# An antibody Fv against the Novosphingobium spike base protein

An exposed isoleucine on a strand stands out in a site otherwise rich in threonines and charged side chains. It belongs to the target, an RCAP_Rcc01079-family spike base protein from Novosphingobium, whose sequence here may cover only one domain.

Target sequence: MSDPFETQSDAAFAPSRAPYAIVPNDTEQLALVPKGIYVGTGGDIVLRGIDGTTDVIYRNLPDASFVAVRALYVRATGTTAADLVGEA

Starting Fv: VH: EVQLVESGAEVKKPGASVKVSCKASGYDFTRFYMHWVRQAPGQRLEWMGWIQPKRGETKYSQKFQDRVTITRDTSASTAYMELSSLRSEDTAIYYCARLVAGFEVSEDDAEDFNIDYWGQGTLVTVSS VL: QSALTQPASVSGSPGQSITISCTGTSSDVEDLGYVSWFQQHPGKAPKLMLYDASKRPSGVSSRFSGSKSGNTASLTISGLQAEDEADYYCSSDTKDVLYVFGGGTKLTVL

Structures and outcomes alike were computed rather than measured, with each change judged by how a predictive model rated the interface. Binder residues are marked HC (heavy chain) or LC (light chain), and unmarked residues are the target's. Numbering runs sequentially along each chain, not by an antibody scheme. Each candidate was built from and compared with the working design, meaning the best one up to that point.

## CDR-H3 and the target's strands

The first candidate, HC Phe113Val, replaced a ring that lay against Ile57, Thr77 and Gly78. It was predicted to weaken binding severely, and no reliable pose emerged. Valine is still hydrophobic, but was probably too short to span the gap between strand and loop.

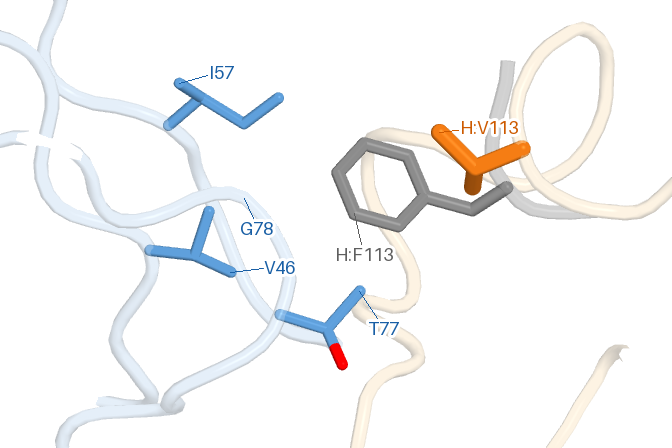
HC Phe113Val overlaid on the earlier pose near Val46, Ile57, Thr77 and Gly78, with the old side chain gray, the new one orange and the target blue. Here and below, any dashes link polar atoms that lie close in one sampled model; the description keeps to bonds found in a majority of the models.

The next combined HC Tyr33Thr, Phe103Trp, Val105Asn and Phe113Asn. HC Tyr33 had touched Asp26, Ala76 and Thr77, while HC Phe103 sat among Asp26, Val46, Asp55, Arg75 and Thr77. HC Val105 and HC Phe113 both met Ile57. The candidate underperformed badly in silico and could not be placed with confidence. Putting polar amides against Ile57 plausibly hurt, though no replacement could be blamed alone.

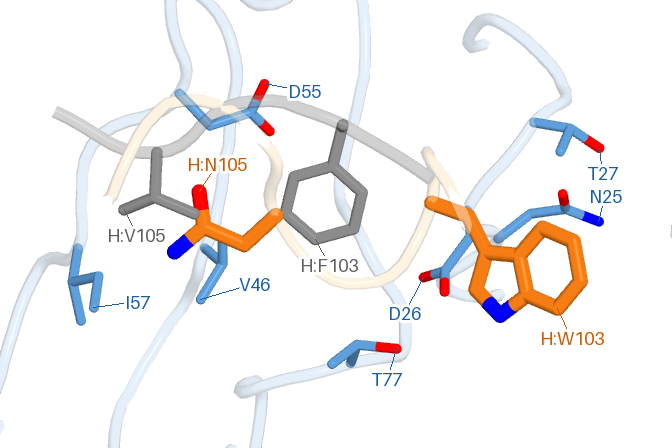
HC Phe103Trp and Val105Asn overlaid on the earlier pose near Asp26, Val46, Asp55, Ile57 and Thr77.

HC Ser106Arg altered a residue whose backbone was hydrogen-bonded to the backbone of Asp55. Predicted binding was essentially unchanged, and the serine stayed. Arginine kept the bond, as a main-chain contact allows, and added packing on Val56 to no evident benefit.

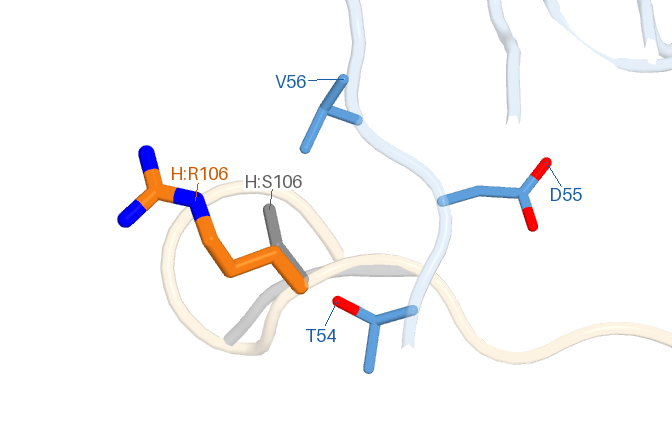
HC Ser106Arg beside Thr54, Asp55 and Val56.

HC Phe103His changed the ring nestled among Asp26, Val46, Asp55, Arg75 and Thr77. This was predicted to destabilize the complex greatly, leaving its geometry unresolved. The smaller, more polar histidine probably covered Val46 and the nonpolar parts of its neighbours less well.

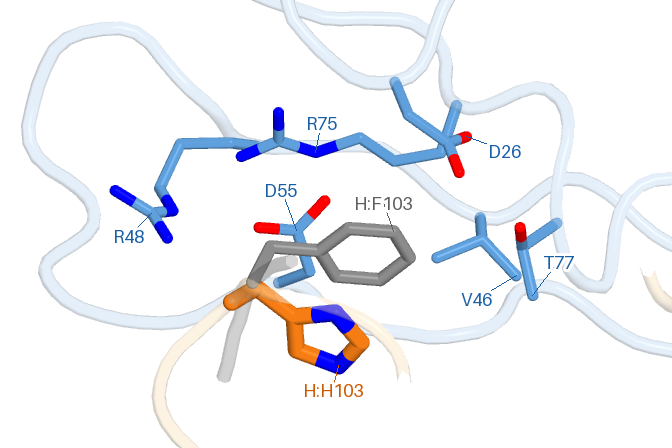
HC Phe103His overlaid on the earlier pose among Asp26, Val46, Asp55, Arg75 and Thr77.

## The edges at Thr80 and Thr27

In CDR-H2, HC Lys54Arg replaced a lysine that hydrogen-bonded to the backbone of Thr80. It outperformed the starting Fv in silico and became the working design. Arginine retained the bond and also rested against Thr80, suggesting that its broad, flat tip added useful surface while keeping the positive charge.

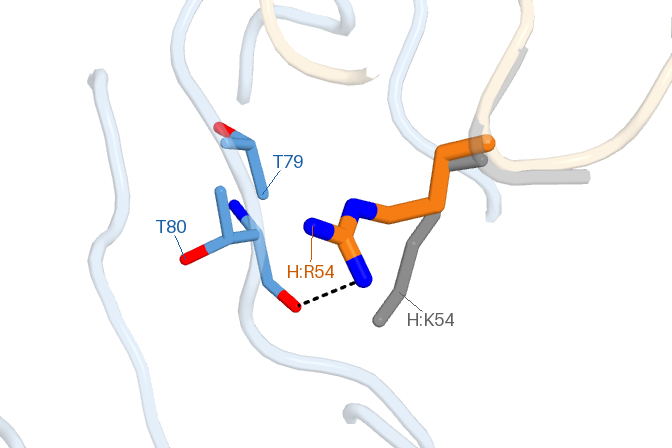
HC Lys54Arg beside Thr79 and Thr80.

LC Gly33Ile put a side chain at a CDR-L1 position with no consistent target contact. The replacement was predicted to strengthen binding and was carried forward. The isoleucine leaned on Thr27, and neighbouring LC Tyr34 now touched Thr27 too, while hydrogen-bonding to Arg75 and the backbone of Asp26. HC Tyr33 lost its contact with Asp26. Replacing the flexible glycine may have settled the loop in a position where the tyrosine could engage.

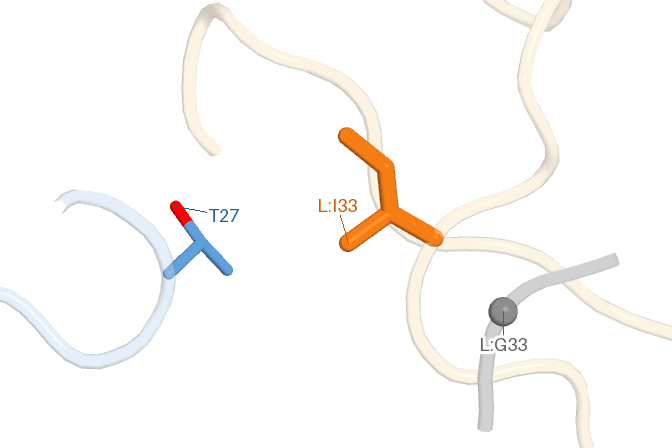
LC Gly33Ile beside Thr27.

HC Arg54Tyr exchanged the arginine that packed on Thr80 and bonded to its backbone. The candidate underperformed in silico, so arginine remained. Tyrosine made both of those contacts, while HC Tyr33 gained one with Thr77 and HC Arg31 lost one with Thr80. These small shifts did not clearly explain the result, although the loss of positive charge may have mattered.

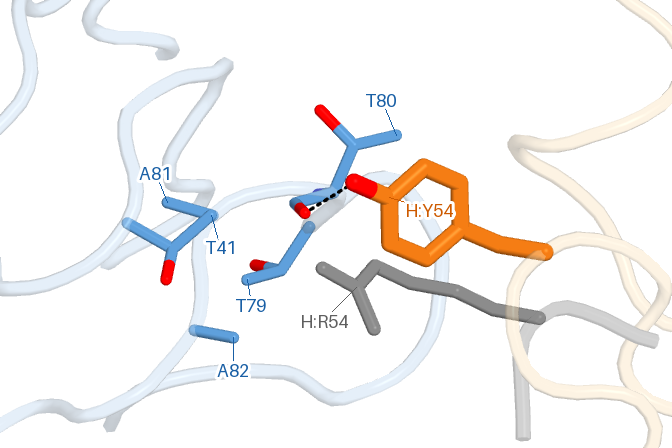
HC Arg54Tyr near Thr41, Thr79, Thr80, Ala81 and Ala82.

## CDR-H3 beside Thr77

HC Ala101Ser added a hydroxyl to a small residue resting on Thr77. Modest as the change was, it was predicted to weaken binding sharply, and no dependable pose was found. The hydroxyl may have been buried without a partner, or may have disturbed the shape of CDR-H3.

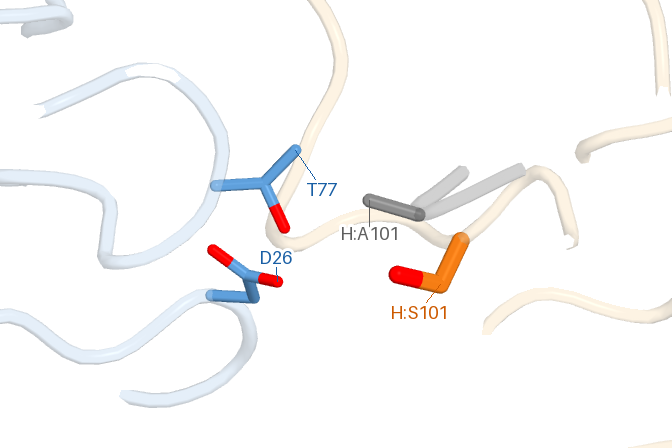
HC Ala101Ser overlaid on the earlier pose near Asp26 and Thr77.

Another candidate joined HC Ala101Arg, Ser106Ala and Glu107Tyr with LC Ile33Leu. The original residues had, respectively, touched Thr77, bonded to the Asp55 backbone, lain against Ile57 and met Thr27. In silico it underperformed by a wide margin, with no credible placement. Arginine at a position that had not tolerated even serine was a reasonable suspect, but its effect was not isolated.

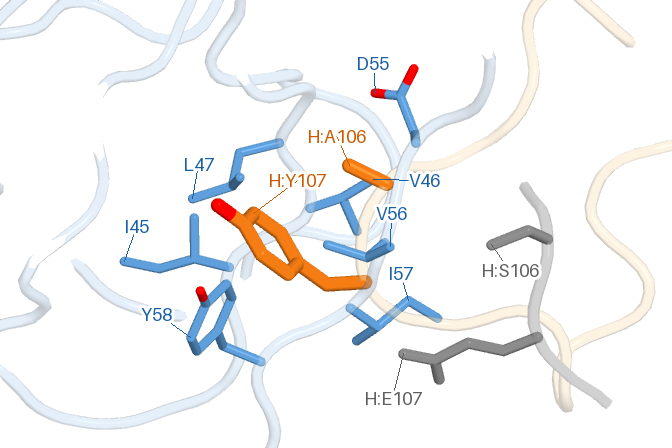
HC Ser106Ala and Glu107Tyr overlaid on the earlier pose near Val46, Asp55, Val56 and Ile57.

HC Phe103Lys offered a positive charge in place of the ring contacting Asp26, Val46, Asp55, Arg75 and Thr77. A large destabilization of the complex was predicted, and the pose was uncertain. The nearby aspartates might have seemed inviting, but lysine lacks a flat nonpolar face and would also have been close to Arg75.

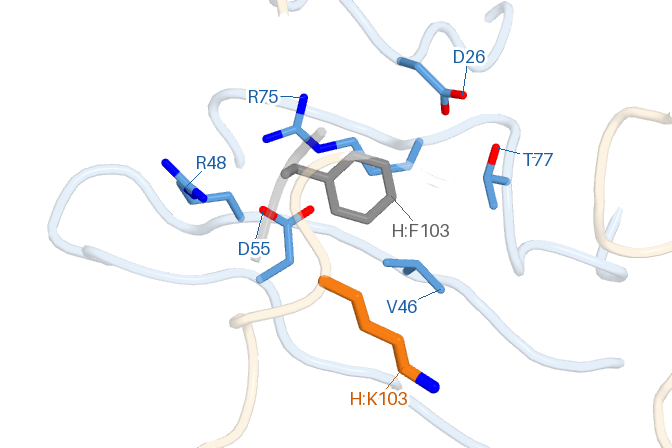
HC Phe103Lys overlaid on the earlier pose among Asp26, Val46, Arg48, Asp55 and Arg75.

## The Asn25 loop and the Asp55 backbone

In CDR-L3, LC Val97Tyr enlarged a residue that by then only grazed Asn25. It was predicted to stabilize the complex and joined the working design. Tyrosine hydrogen-bonded to Asn25 and lay against Glu28. Its length and polar tip apparently suited a loop that valine could hardly reach.

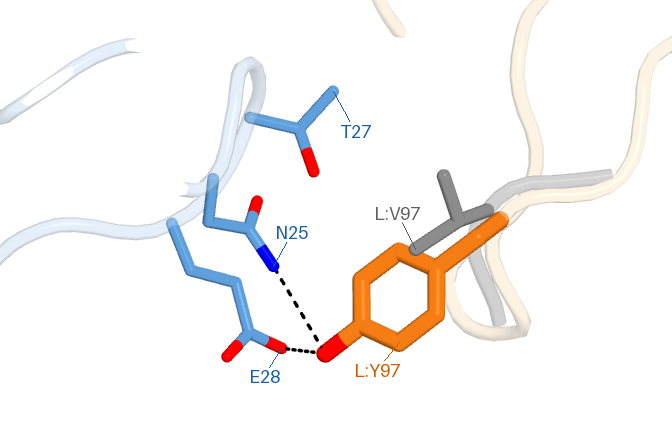
LC Val97Tyr beside Asn25, Thr27 and Glu28.

HC Ser106Arg was then tried on this newer background, where the serine still paired backbone to backbone with Asp55. This time the candidate underperformed heavily in silico and was dropped. The backbone bond survived, the earlier arginine's contact with Val56 did not appear, and LC Tyr97 came away from Glu28. That hardly accounted for so large a decline, but the result showed that a neutral replacement need not stay neutral as a design changes.

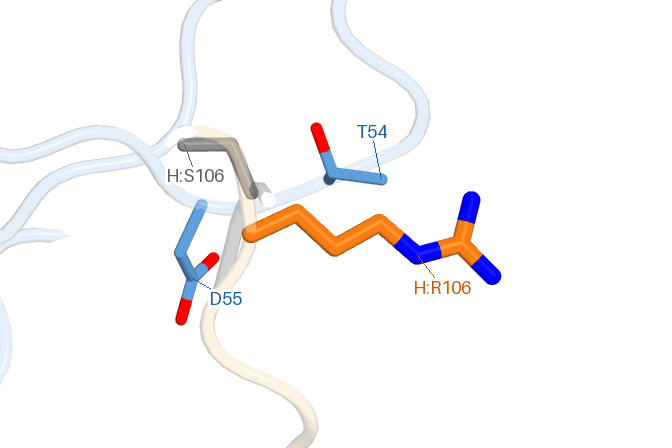
HC Ser106Arg beside Thr54 and Asp55.

## CDR-H1 and the Gly78 loop

HC Arg31Leu, Tyr33Asn and Arg54Ser came together with LC Tyr97Leu. HC Arg31 had hydrogen-bonded to Gly78 and packed on Gly78 and Thr80, close to the like charge of Arg59. HC Tyr33 had touched Ala76 and Thr77, HC Arg54 had held Thr80, and LC Tyr97 had engaged Asn25 and Glu28. Binding was predicted to be far weaker.

HC Leu31 kept only its backbone bond and packing with Gly78. HC Asn33 and HC Ser54 made no lasting contact, and LC Leu97 merely brushed Asn25 and Thr27. HC Ser106 gained a bond to the Asp55 backbone, but shortening side chains at both edges probably cost much more.

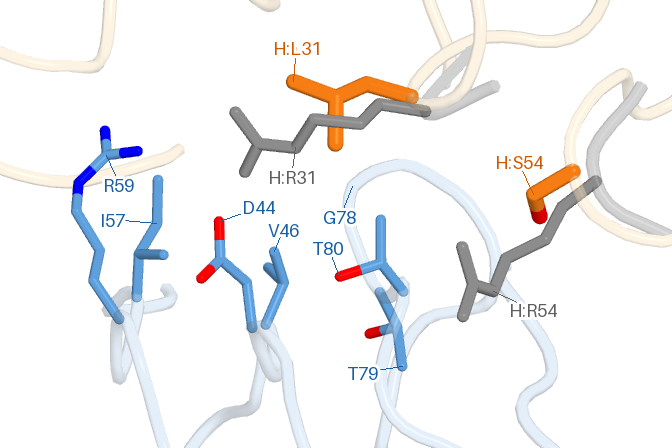
HC Arg31Leu and Arg54Ser near Asp44, Arg59, Gly78, Thr79 and Thr80.

A further candidate combined HC Arg31Lys and Arg55Ser with LC Asp31Glu and Asp93Asn. HC Arg31 had the same contacts with Gly78 and Thr80, still near Arg59. LC Asp93 scarcely reached Thr27, and the other two residues had no regular target contact. The set outperformed the working design in silico, and all four replacements were adopted.

HC Lys31 formed a salt bridge with Asp44. It kept the main-chain bond and the packing but lost arginine's additional bond to Gly78, and it remained near Arg59. LC Asn93 settled against Thr27, HC Ser55 and LC Glu31 stayed clear of the target, and LC Tyr34 lost its bond to Asp26. Both the salt bridge and the removal of a negative charge near the acidic loop could have helped, but their effects could not be separated.

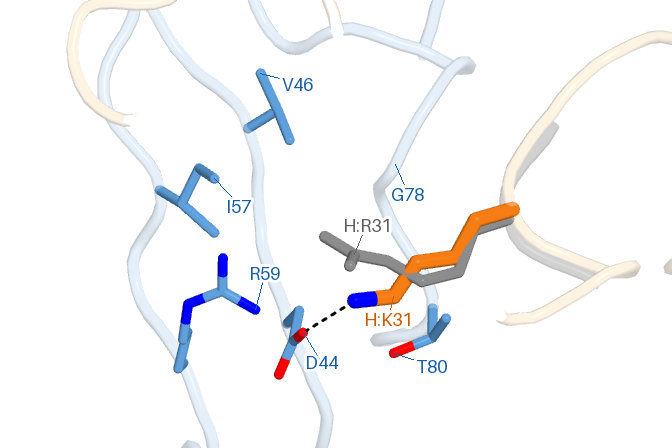
HC Arg31Lys near Asp44, Arg59, Gly78 and Thr80.

HC Lys31Ala, Phe32Ser and Phe113Met were next combined with LC Tyr34Phe. HC Lys31 had bridged to Asp44 and touched Gly78 and Thr80, and HC Phe32 had rested on Thr77. HC Phe113 had covered Val46, Ile57, Thr77 and Gly78, while LC Tyr34 had met Thr27 and bonded to Arg75. The changes were predicted to destabilize the complex markedly.

HC Met113 preserved the ring's contacts, but HC Ala31 held only Gly78, HC Ser32 hardly met Thr77, and LC Phe34 disengaged. LC Ile33, Asn93 and Tyr97 also lost their packing. New contacts from HC Asp28 to Thr80 and from HC Tyr33 to Asp26 did not compensate. The light chain's retreat suggested an anchoring role for the LC Tyr34 hydroxyl, although this was not tested alone.

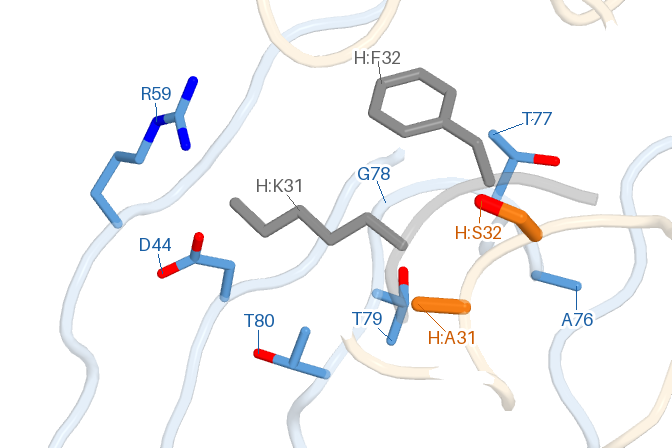
HC Lys31Ala and Phe32Ser near Asp44, Arg59, Thr77, Gly78 and Thr80.

Another set comprised HC Tyr33Asp, Arg54Lys, Ser106Tyr and Ala110Tyr. The first three positions had contacted Ala76, Thr80 and the Asp55 backbone, respectively, and the alanine had no steady partner. This candidate greatly underperformed in silico, and its pose shifted.

HC Asp33 lay near the like-charged Asp26, a plausible source of repulsion. HC Lys54 still touched Thr80, HC Tyr106 kept only the main-chain bond to Asp55, and HC Tyr110 just skimmed Arg59. LC Tyr97 left Glu28. The blame could not be assigned to one replacement.

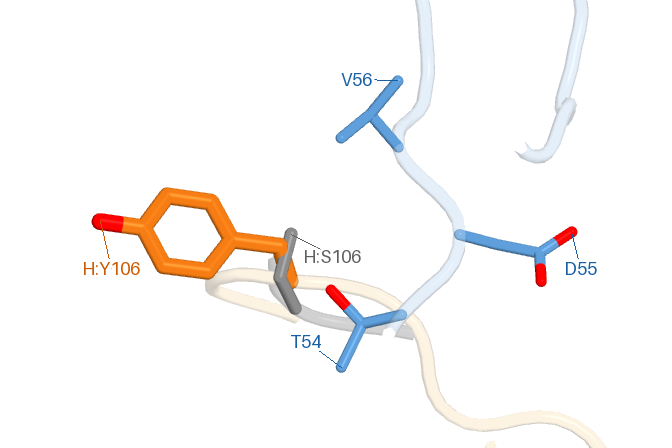
HC Ser106Tyr beside Thr54, Asp55 and Val56.

## The patch around Val46 and Asp55

HC Phe103Ile, Glu104Leu, Ser106Arg and Phe113Met were all made within CDR-H3. HC Phe103 had packed on Asp26, Val46, Asp55 and Arg75. HC Glu104 had touched Thr54 and, like HC Ser106, bonded to the Asp55 backbone. HC Phe113 had stretched from Val46 and Ile57 to Thr77 and Gly78. Together the replacements were predicted to weaken binding drastically, and no trustworthy pose resulted. Losing both rings may have undermined the core, and the arginine had already fared poorly on a similar background.

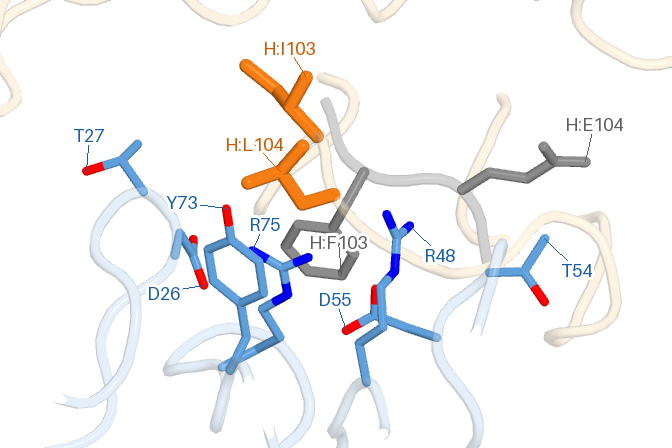
HC Phe103Ile and Glu104Leu overlaid on the earlier pose near Asp26, Arg48, Thr54, Asp55 and Arg75.

HC Phe103Glu placed an acid where the ring had met Asp26, Val46, Asp55 and Arg75. It fell far short of the working design in silico, without a settled pose. Glutamate might have paired with Arg75, but it would also have faced the aspartates. With histidine and lysine faring similarly, the loss of the nonpolar ring was the simplest shared explanation.

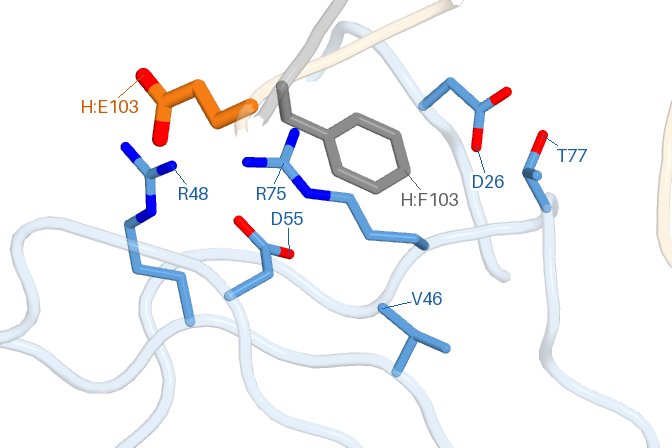
HC Phe103Glu overlaid on the earlier pose among Asp26, Val46, Arg48, Asp55 and Arg75.

## The resulting Fv

The best design carried HC Arg31Lys, Lys54Arg and Arg55Ser, with LC Asp31Glu, Gly33Ile, Asp93Asn and Val97Tyr. It far outperformed the starting Fv in silico and had a confidently predicted interface, with the CDR-H3 sequence unchanged.

Final Fv: VH: EVQLVESGAEVKKPGASVKVSCKASGYDFTKFYMHWVRQAPGQRLEWMGWIQPRSGETKYSQKFQDRVTITRDTSASTAYMELSSLRSEDTAIYYCARLVAGFEVSEDDAEDFNIDYWGQGTLVTVSS VL: QSALTQPASVSGSPGQSITISCTGTSSDVEELIYVSWFQQHPGKAPKLMLYDASKRPSGVSSRFSGSKSGNTASLTISGLQAEDEADYYCSSNTKDYLYVFGGGTKLTVL

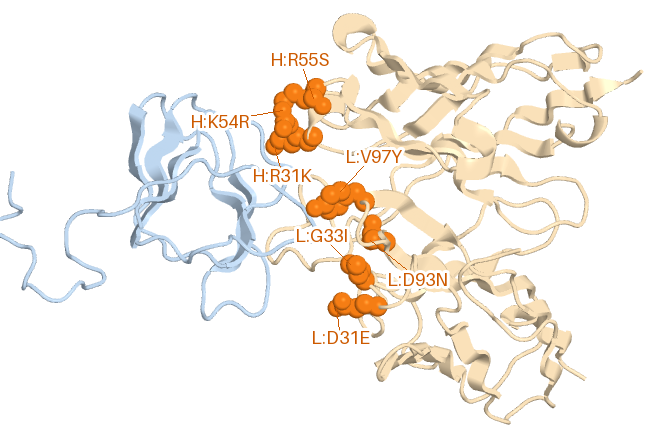
The final complex, with the target pale blue, the binder pale orange and side chains that differ from the start as orange spheres.

## What the target wants from a binder

The predictions favored a nonpolar core in CDR-H3, with HC Phe103 among Asp26, Val46, Asp55 and Arg75, and HC Phe113 across Val46, Ile57, Thr77 and Gly78. Alanine was preferred at HC 101. HC Glu104 and HC Ser106 paired with the Asp55 backbone, with serine the safer choice at HC 106. In the final model, HC Val105 covered Ile57 and HC Glu111 formed a salt bridge with Arg59.

The predicted gains came at the edges. On one side, the favored residues were arginine at HC 54 against Thr80 and, as part of a group, lysine at HC 31 toward Asp44. The rings of HC Phe32 and HC Tyr33 lay alongside, on Thr77 and Ala76. On the other side, LC Ile33, Tyr34 and Asn93 surrounded Thr27, LC Tyr34 bonded to Arg75, and LC Tyr97 reached Glu28. The hydrogen bonds from LC Tyr97 to Asn25 and from HC Arg54 to Thr80 were absent from the final model, so their packing appeared to be the more durable feature.

The predictions argued against polar or charged residues at HC 103, a short side chain at HC 113, serine at HC 101, tyrosine at HC 54 and, in the improved background, arginine at HC 106. Combined replacements gave weaker grounds for avoiding an acid near Asp26, shorter edge residues and loss of the LC Tyr34 hydroxyl. Overall, they favored keeping the aromatic core intact and extending contacts to the loops on either side.